Target, a DUF1330 domain-containing protein from a Chloroflexota bacterium: MRASSDSSLISIPPCHHYRRTEPVCALEVELSAYLIVIDTEVSGPDVLSDFAERMTAATLEYGGKYLVRGGDIDVLGGDVSPQRVTVVEFGDADQARALLKSDVFAELSKVRNTAARGNTMIVEGV

Starting nanobody, numbered sequentially along the chain: EVQLVESGGGQVETGGSLRLSCQASGSISSIIVMAWFRQRPGKEREFVATIDRRGTSTTYGSSVKGRFTISRDNAKSTVYLQMNSLKPEDTAVYYCYADMGREVSWGQGTQVTVSS

The site comprised a helical face of the target, bearing acidic Glu53 and hydrophobic Leu60, together with Arg69 on a strand and Gly70 in the adjoining loop. Binder Phe37, Phe47, Thr50 and Tyr97 gathered around target Leu60, CDR1 and CDR2 met Glu53, and CDR3 reached Arg69 and Gly70.

All structures and outcomes here were computed, not measured. Each variant was made from the parent, the best binder up to that point.

## Variant 1: positions 59 and 97

When Thr59→Ala/Tyr97→Val was applied, predicted binding fell sharply. Tyr97 had rested against target Leu60, while Thr59 only grazed the helix. No reliable pose emerged, so lost aromatic packing was only a plausible cause.

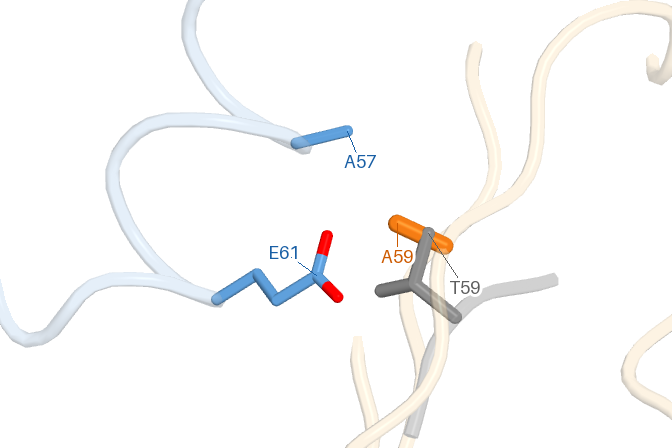
Thr59→Ala beside target Ala57 and Glu61, with the old side chain gray, the new one orange and target residues blue. Only one of the repeated predictions is pictured each time, with dashes for its possible hydrogen bonds; a bond that most other predictions lack is treated as absent in the text.

## Variant 2: positions 32 and 101

With Ile32→Phe/Gly101→Trp, the modelled hold tightened, and this became the parent. Phe32 reached target Glu53 as well as Ala52. Trp101 kept the backbone hydrogen bond to target Arg69 and added packing on it and Ala52. Together, the rings probably outweighed the loss of binder Arg102's hydrogen bond to target Gly70.

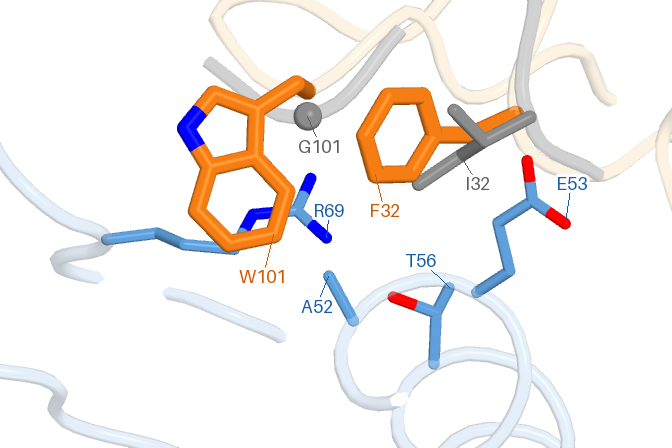
Ile32→Phe/Gly101→Trp with target Ala52, Glu53 and Arg69.

## Variant 3: positions 33 and 101

The complex bearing Val33→Lys/Trp101→Leu was predicted to be far looser than the parent's, with no dependable pose. A long, charged side chain may have fitted poorly where Val33 met target Thr56, but the tryptophan was lost too.

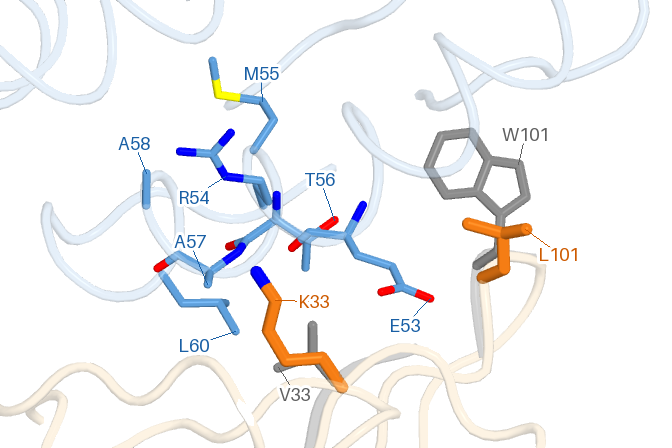
Val33→Lys/Trp101→Leu overlaid on the parent's pose, near target Glu53, Thr56 and Leu60.

## Variant 4: positions 101 and 102

Applying Trp101→Gln/Arg102→Tyr sent computed binding far down and left the pose uncertain. Arg102 had only brushed target Gly70, making the lost tryptophan packing the likelier cause.

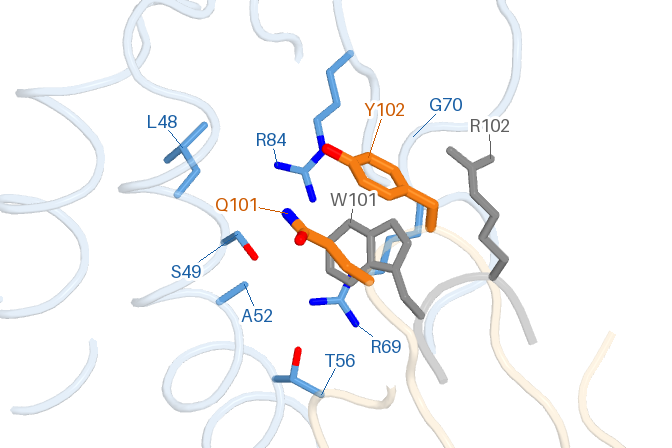
Trp101→Gln/Arg102→Tyr with target Ala52, Arg69 and Gly70.

## Variant 5: positions 50 and 52

With Thr50→Val/Asp52→Asn, the predicted grip strengthened, and both mutations were kept. Asp52 had placed a negative charge beside target Glu53, whereas neutral Asn52 hydrogen-bonded to it, plausibly relieving repulsion. Val50 stayed on target Ala57 but left Leu60. Elsewhere, binder Arg53 lost its salt bridge and Arg102 regained its hydrogen bond. Neither mutation was tested alone.

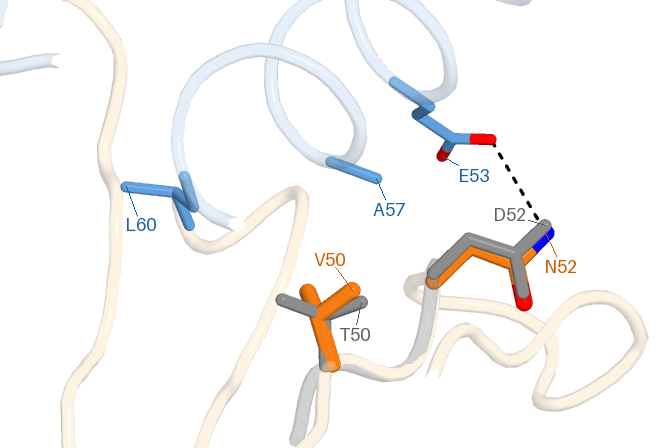
Thr50→Val/Asp52→Asn with target Glu53, Ala57 and Leu60.

## Variant 6: positions 32 and 101

The complex with Phe32→Ser/Trp101→His was modelled as much looser. Ser32 retained only target Glu53, and His101 only the backbone bond to target Arg69. Both had left target Ala52, and a restored salt bridge from binder Arg53 apparently could not compensate.

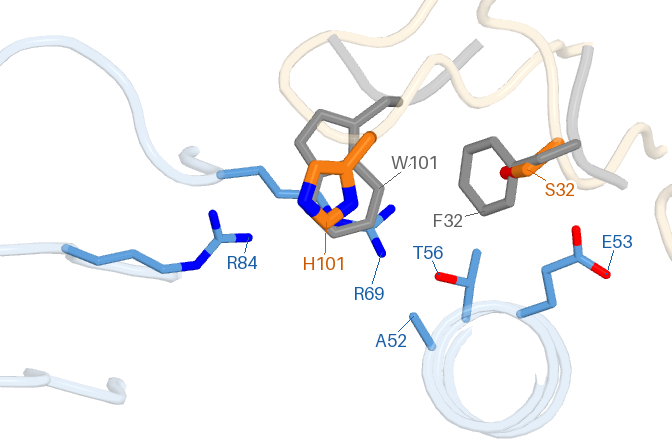
Phe32→Ser/Trp101→His with target Ala52, Glu53 and Arg69.

## Variant 7: positions 57 and 59

When Ser57→Arg/Thr59→Val was applied, predicted binding stayed about flat, and the parent stood. Ser57 had lacked a steady partner. Arg57 formed a salt bridge with target Asp50 but lay against positively charged target Arg54, so attraction and repulsion may have cancelled. Val59 met target Glu61 as threonine had.

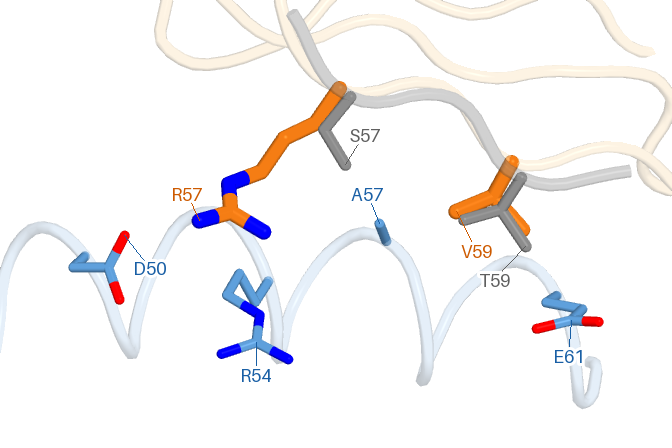
Ser57→Arg/Thr59→Val with target Asp50, Arg54 and Glu61.

## Variant 8: positions 32 and 52

With Phe32→Arg/Asn52→Asp, the computed hold loosened. Arg32 hydrogen-bonded to target Ser49 but gave up packing on Ala52 and Thr56. Asp52 again faced the like charge of target Glu53, and binder Trp101 lost its backbone bond. Any of these could have contributed.

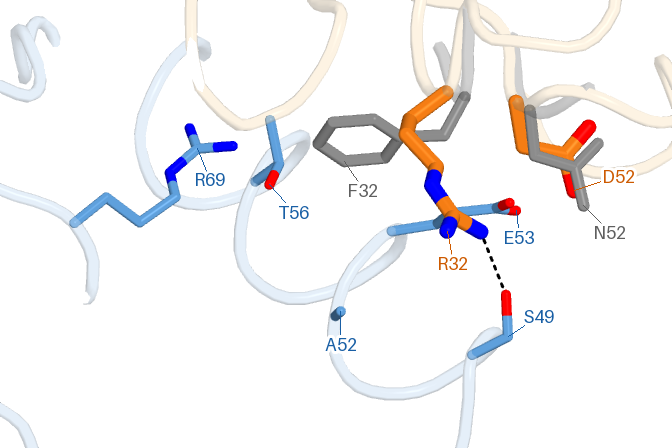
Phe32→Arg/Asn52→Asp with target Ser49, Ala52 and Glu53.

## Variant 9: positions 53, 57 and 59

The complex bearing Arg53→Ser/Ser57→Arg/Thr59→Val was predicted to be tighter, and this design became the parent. Only Arg53→Ser separated it from variant 7, so that mutation made the difference in this setting. Arg53 had scarcely touched target Glu53. Ser53 hydrogen-bonded to it, and binder Arg57 now bridged target Asp50 and Glu53, perhaps because a neighbouring positive charge was gone. Binder Phe32 also reached target Val47.

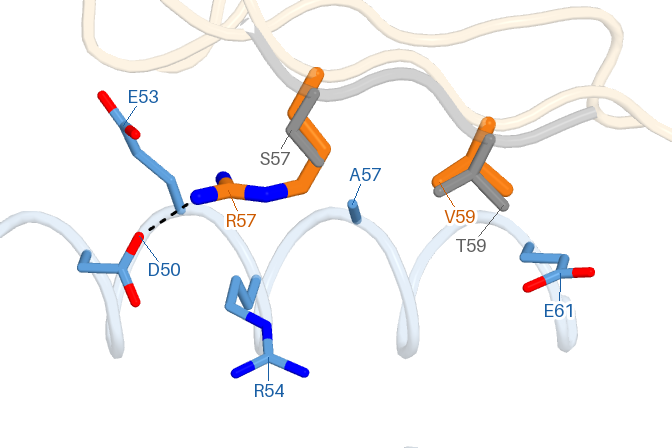
Ser57→Arg/Thr59→Val with target Asp50, Glu53, Arg54 and Glu61.

## Variant 10: positions 97 and 101

Introducing Tyr97→Lys/Trp101→Asn greatly reduced expected binding. Polar side chains replaced the rings covering target Leu60 and the patch of Val47, Ala52 and Arg69. Both areas probably suffered, though no trustworthy pose showed how.

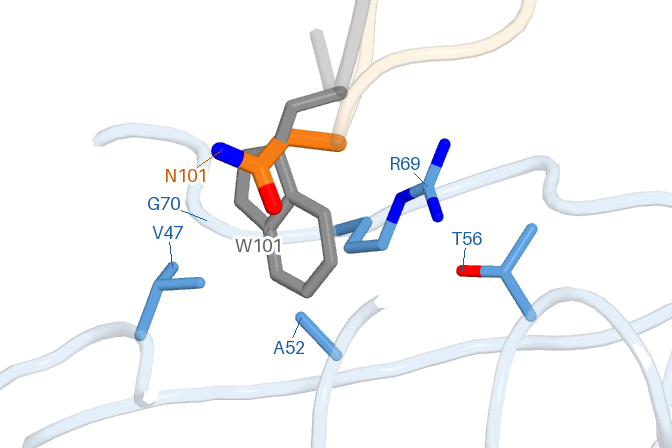
Trp101→Asn overlaid on the parent's pose, near target Val47, Ala52 and Arg69.

## Variant 11: positions 52, 101 and 102

With Asn52→Tyr/Trp101→Leu/Arg102→Leu, the modelled hold weakened drastically, and the binder could not be placed with confidence. Besides the tryptophan, the mutations removed side chains that had hydrogen-bonded to target Glu53 and Gly70, so the causes could not be separated.

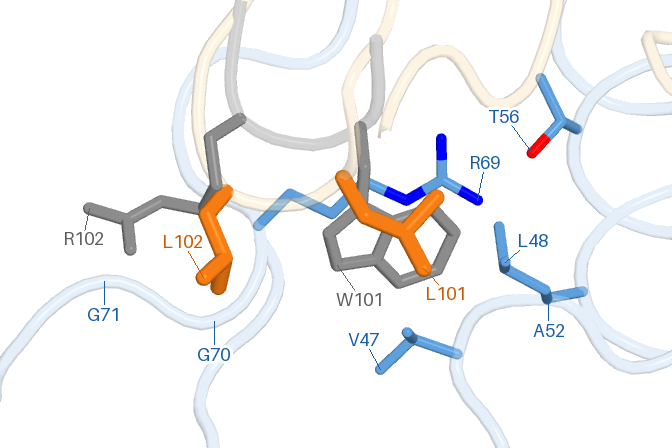
Trp101→Leu/Arg102→Leu with target Val47, Arg69 and Gly70.

## Variant 12: positions 97 and 102

The Tyr97→Leu/Arg102→Gly complex was computed to be far looser, with no settled pose. Leucine, though hydrophobic, may not have matched the ring's reach to target Leu60, and glycine had no side chain to bond to target Gly70.

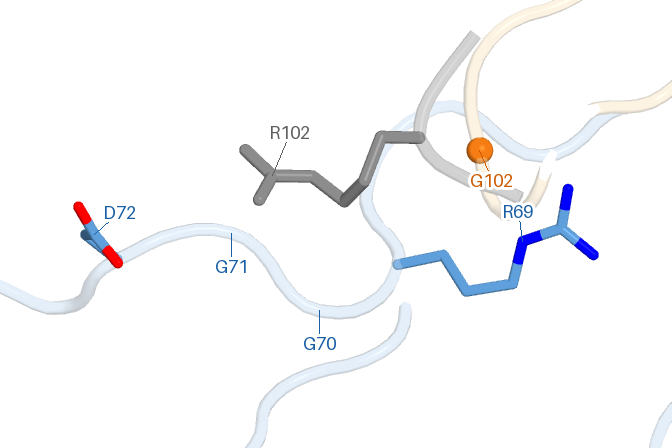
Arg102→Gly overlaid on the parent's pose, near target Arg69, Gly70 and Asp72.

## Variant 13: positions 35 and 53

When Ala35→Val/Ser53→Thr was applied, predicted binding dropped steeply. Ala35 had skimmed target Leu60, and Ser53 had bonded to target Glu53. Branched side chains might have crowded either spot, but without a reliable pose the contacts did not explain so large a loss.

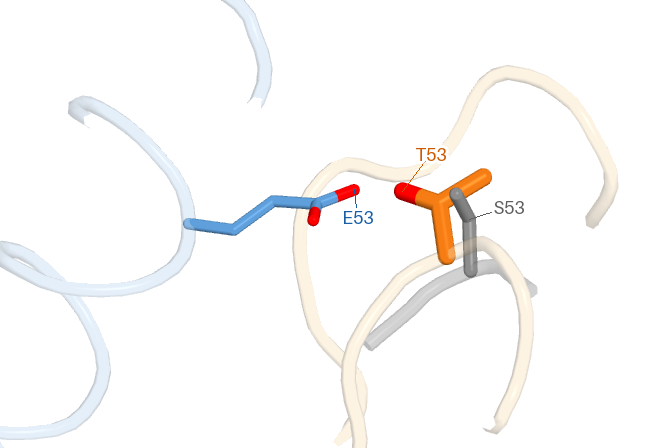
Ser53→Thr overlaid on the parent's pose, beside target Glu53.

## Variant 14: positions 32 and 101

With Phe32→Tyr/Trp101→Leu, the predicted hold loosened. Leu101 preserved the contacts with target Ala52 and Arg69 but missed Val47, while Tyr32 kept only target Glu53. Binder Arg57 also lost its bridge to target Asp50. Leucine seemed at best a partial substitute for tryptophan.

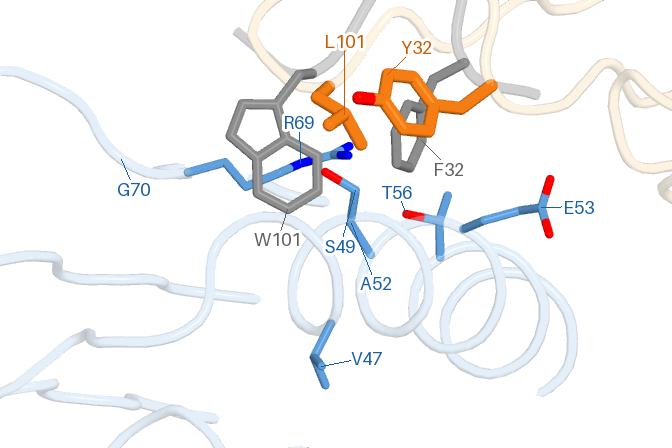
Phe32→Tyr/Trp101→Leu with target Val47, Ala52, Glu53 and Arg69.

## Variant 15: positions 53 and 97

The complex carrying Ser53→Asn/Tyr97→Asp was expected to be much looser, and its geometry was unresolved. A carboxylate probably suited target Leu60 poorly, and asparagine may have disturbed the bond serine had made to target Glu53.

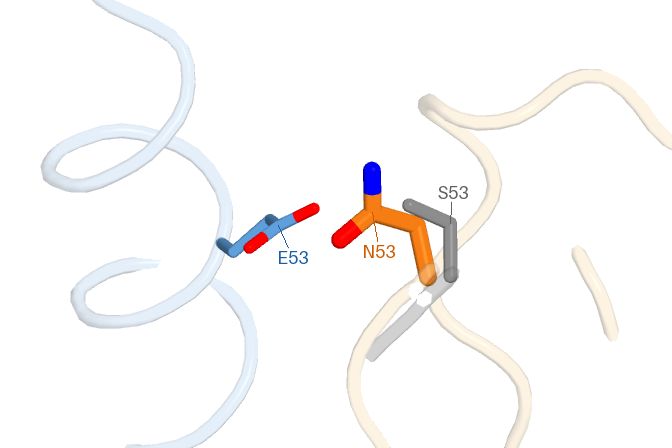
Ser53→Asn overlaid on the parent's pose, beside target Glu53.

## Variant 16: positions 33 and 101

Applying Val33→Asn/Trp101→Ile cut modelled binding severely. Asn33 gained a hydrogen bond to the backbone of target Glu53, but binder Asn52 lost its bond to that residue. Ile101 hardly reached target Arg69, and both it and Phe32 were off target Val47 and Ala52. The new polar contact apparently could not replace that packing.

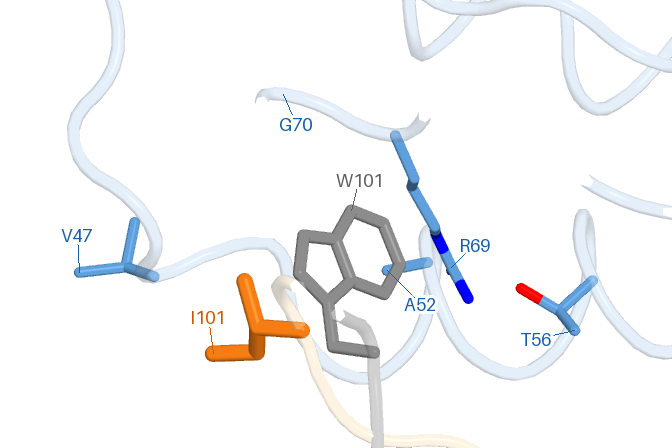
Trp101→Ile with target Val47, Ala52 and Arg69.

## Variant 17: positions 57 and 97

With Arg57→Lys/Tyr97→Asn, the computed grip slackened greatly, leaving no credible pose. Lysine kept the charge that had paired with target Asp50 and Glu53, so suspicion fell more on removing tyrosine from target Leu60.

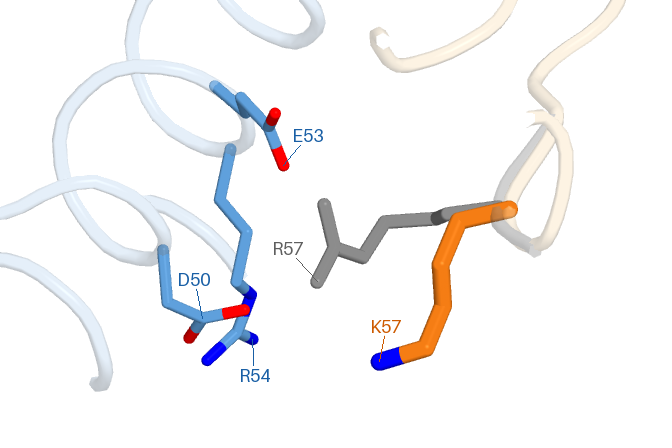
Arg57→Lys overlaid on the parent's pose, near target Asp50, Glu53 and Arg54.

## Variant 18: positions 99 and 101

The complex bearing Asp99→Trp/Trp101→Gln was predicted to be far looser, without a well-defined pose. Target Arg69 had received a salt bridge from Asp99 and packing from Trp101, and a tryptophan at 99 apparently could not stand in for them.

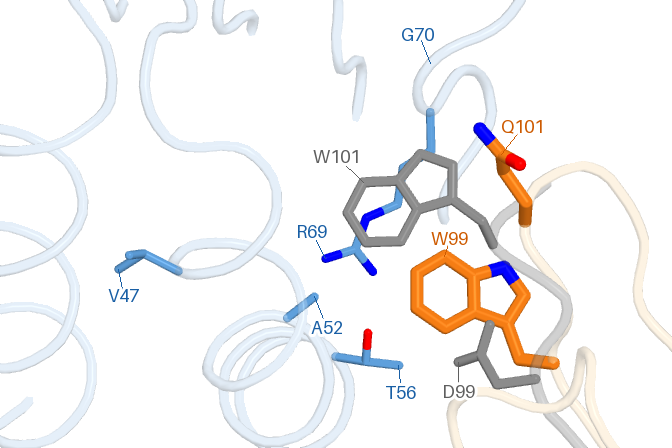
Asp99→Trp/Trp101→Gln with target Val47, Ala52 and Arg69.

## The resulting design

Variant 9 was the best overall, predicted to bind far better than the start. It carried Ile32→Phe/Thr50→Val/Asp52→Asn/Arg53→Ser/Ser57→Arg/Thr59→Val/Gly101→Trp.

Final sequence: EVQLVESGGGQVETGGSLRLSCQASGSISSIFVMAWFRQRPGKEREFVAVINSRGTRTVYGSSVKGRFTISRDNAKSTVYLQMNSLKPEDTAVYYCYADMWREVSWGQGTQVTVSS

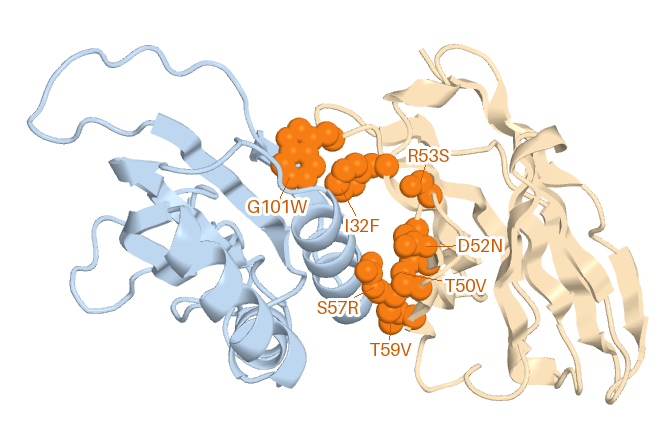
The final complex, with the target pale blue, the binder pale orange and side chains differing from the start as orange spheres.

## What the target wanted

The predictions favored aromatic cover at two places on the target: binder Phe32 and Trp101 over Val47 and Ala52, and binder Phe37, Phe47 and Tyr97 around Leu60. Near target Glu53 they favored small, neutral hydrogen-bonding side chains at binder 52 and 53, with salt bridges supplied by binder Arg54 and Arg57. In CDR3, Asp99 and Trp101 held target Arg69, while Arg102 bonded to the backbone of target Gly70.

The predictions argued against an acid at binder 52, serine or arginine at 32, and replacing Tyr97 or Trp101, which accompanied a loss every time. Polar residues at 33 and added branching at 35 or 53 also looked risky. Because mutations always came in groups, these preferences were mostly inferred from combinations.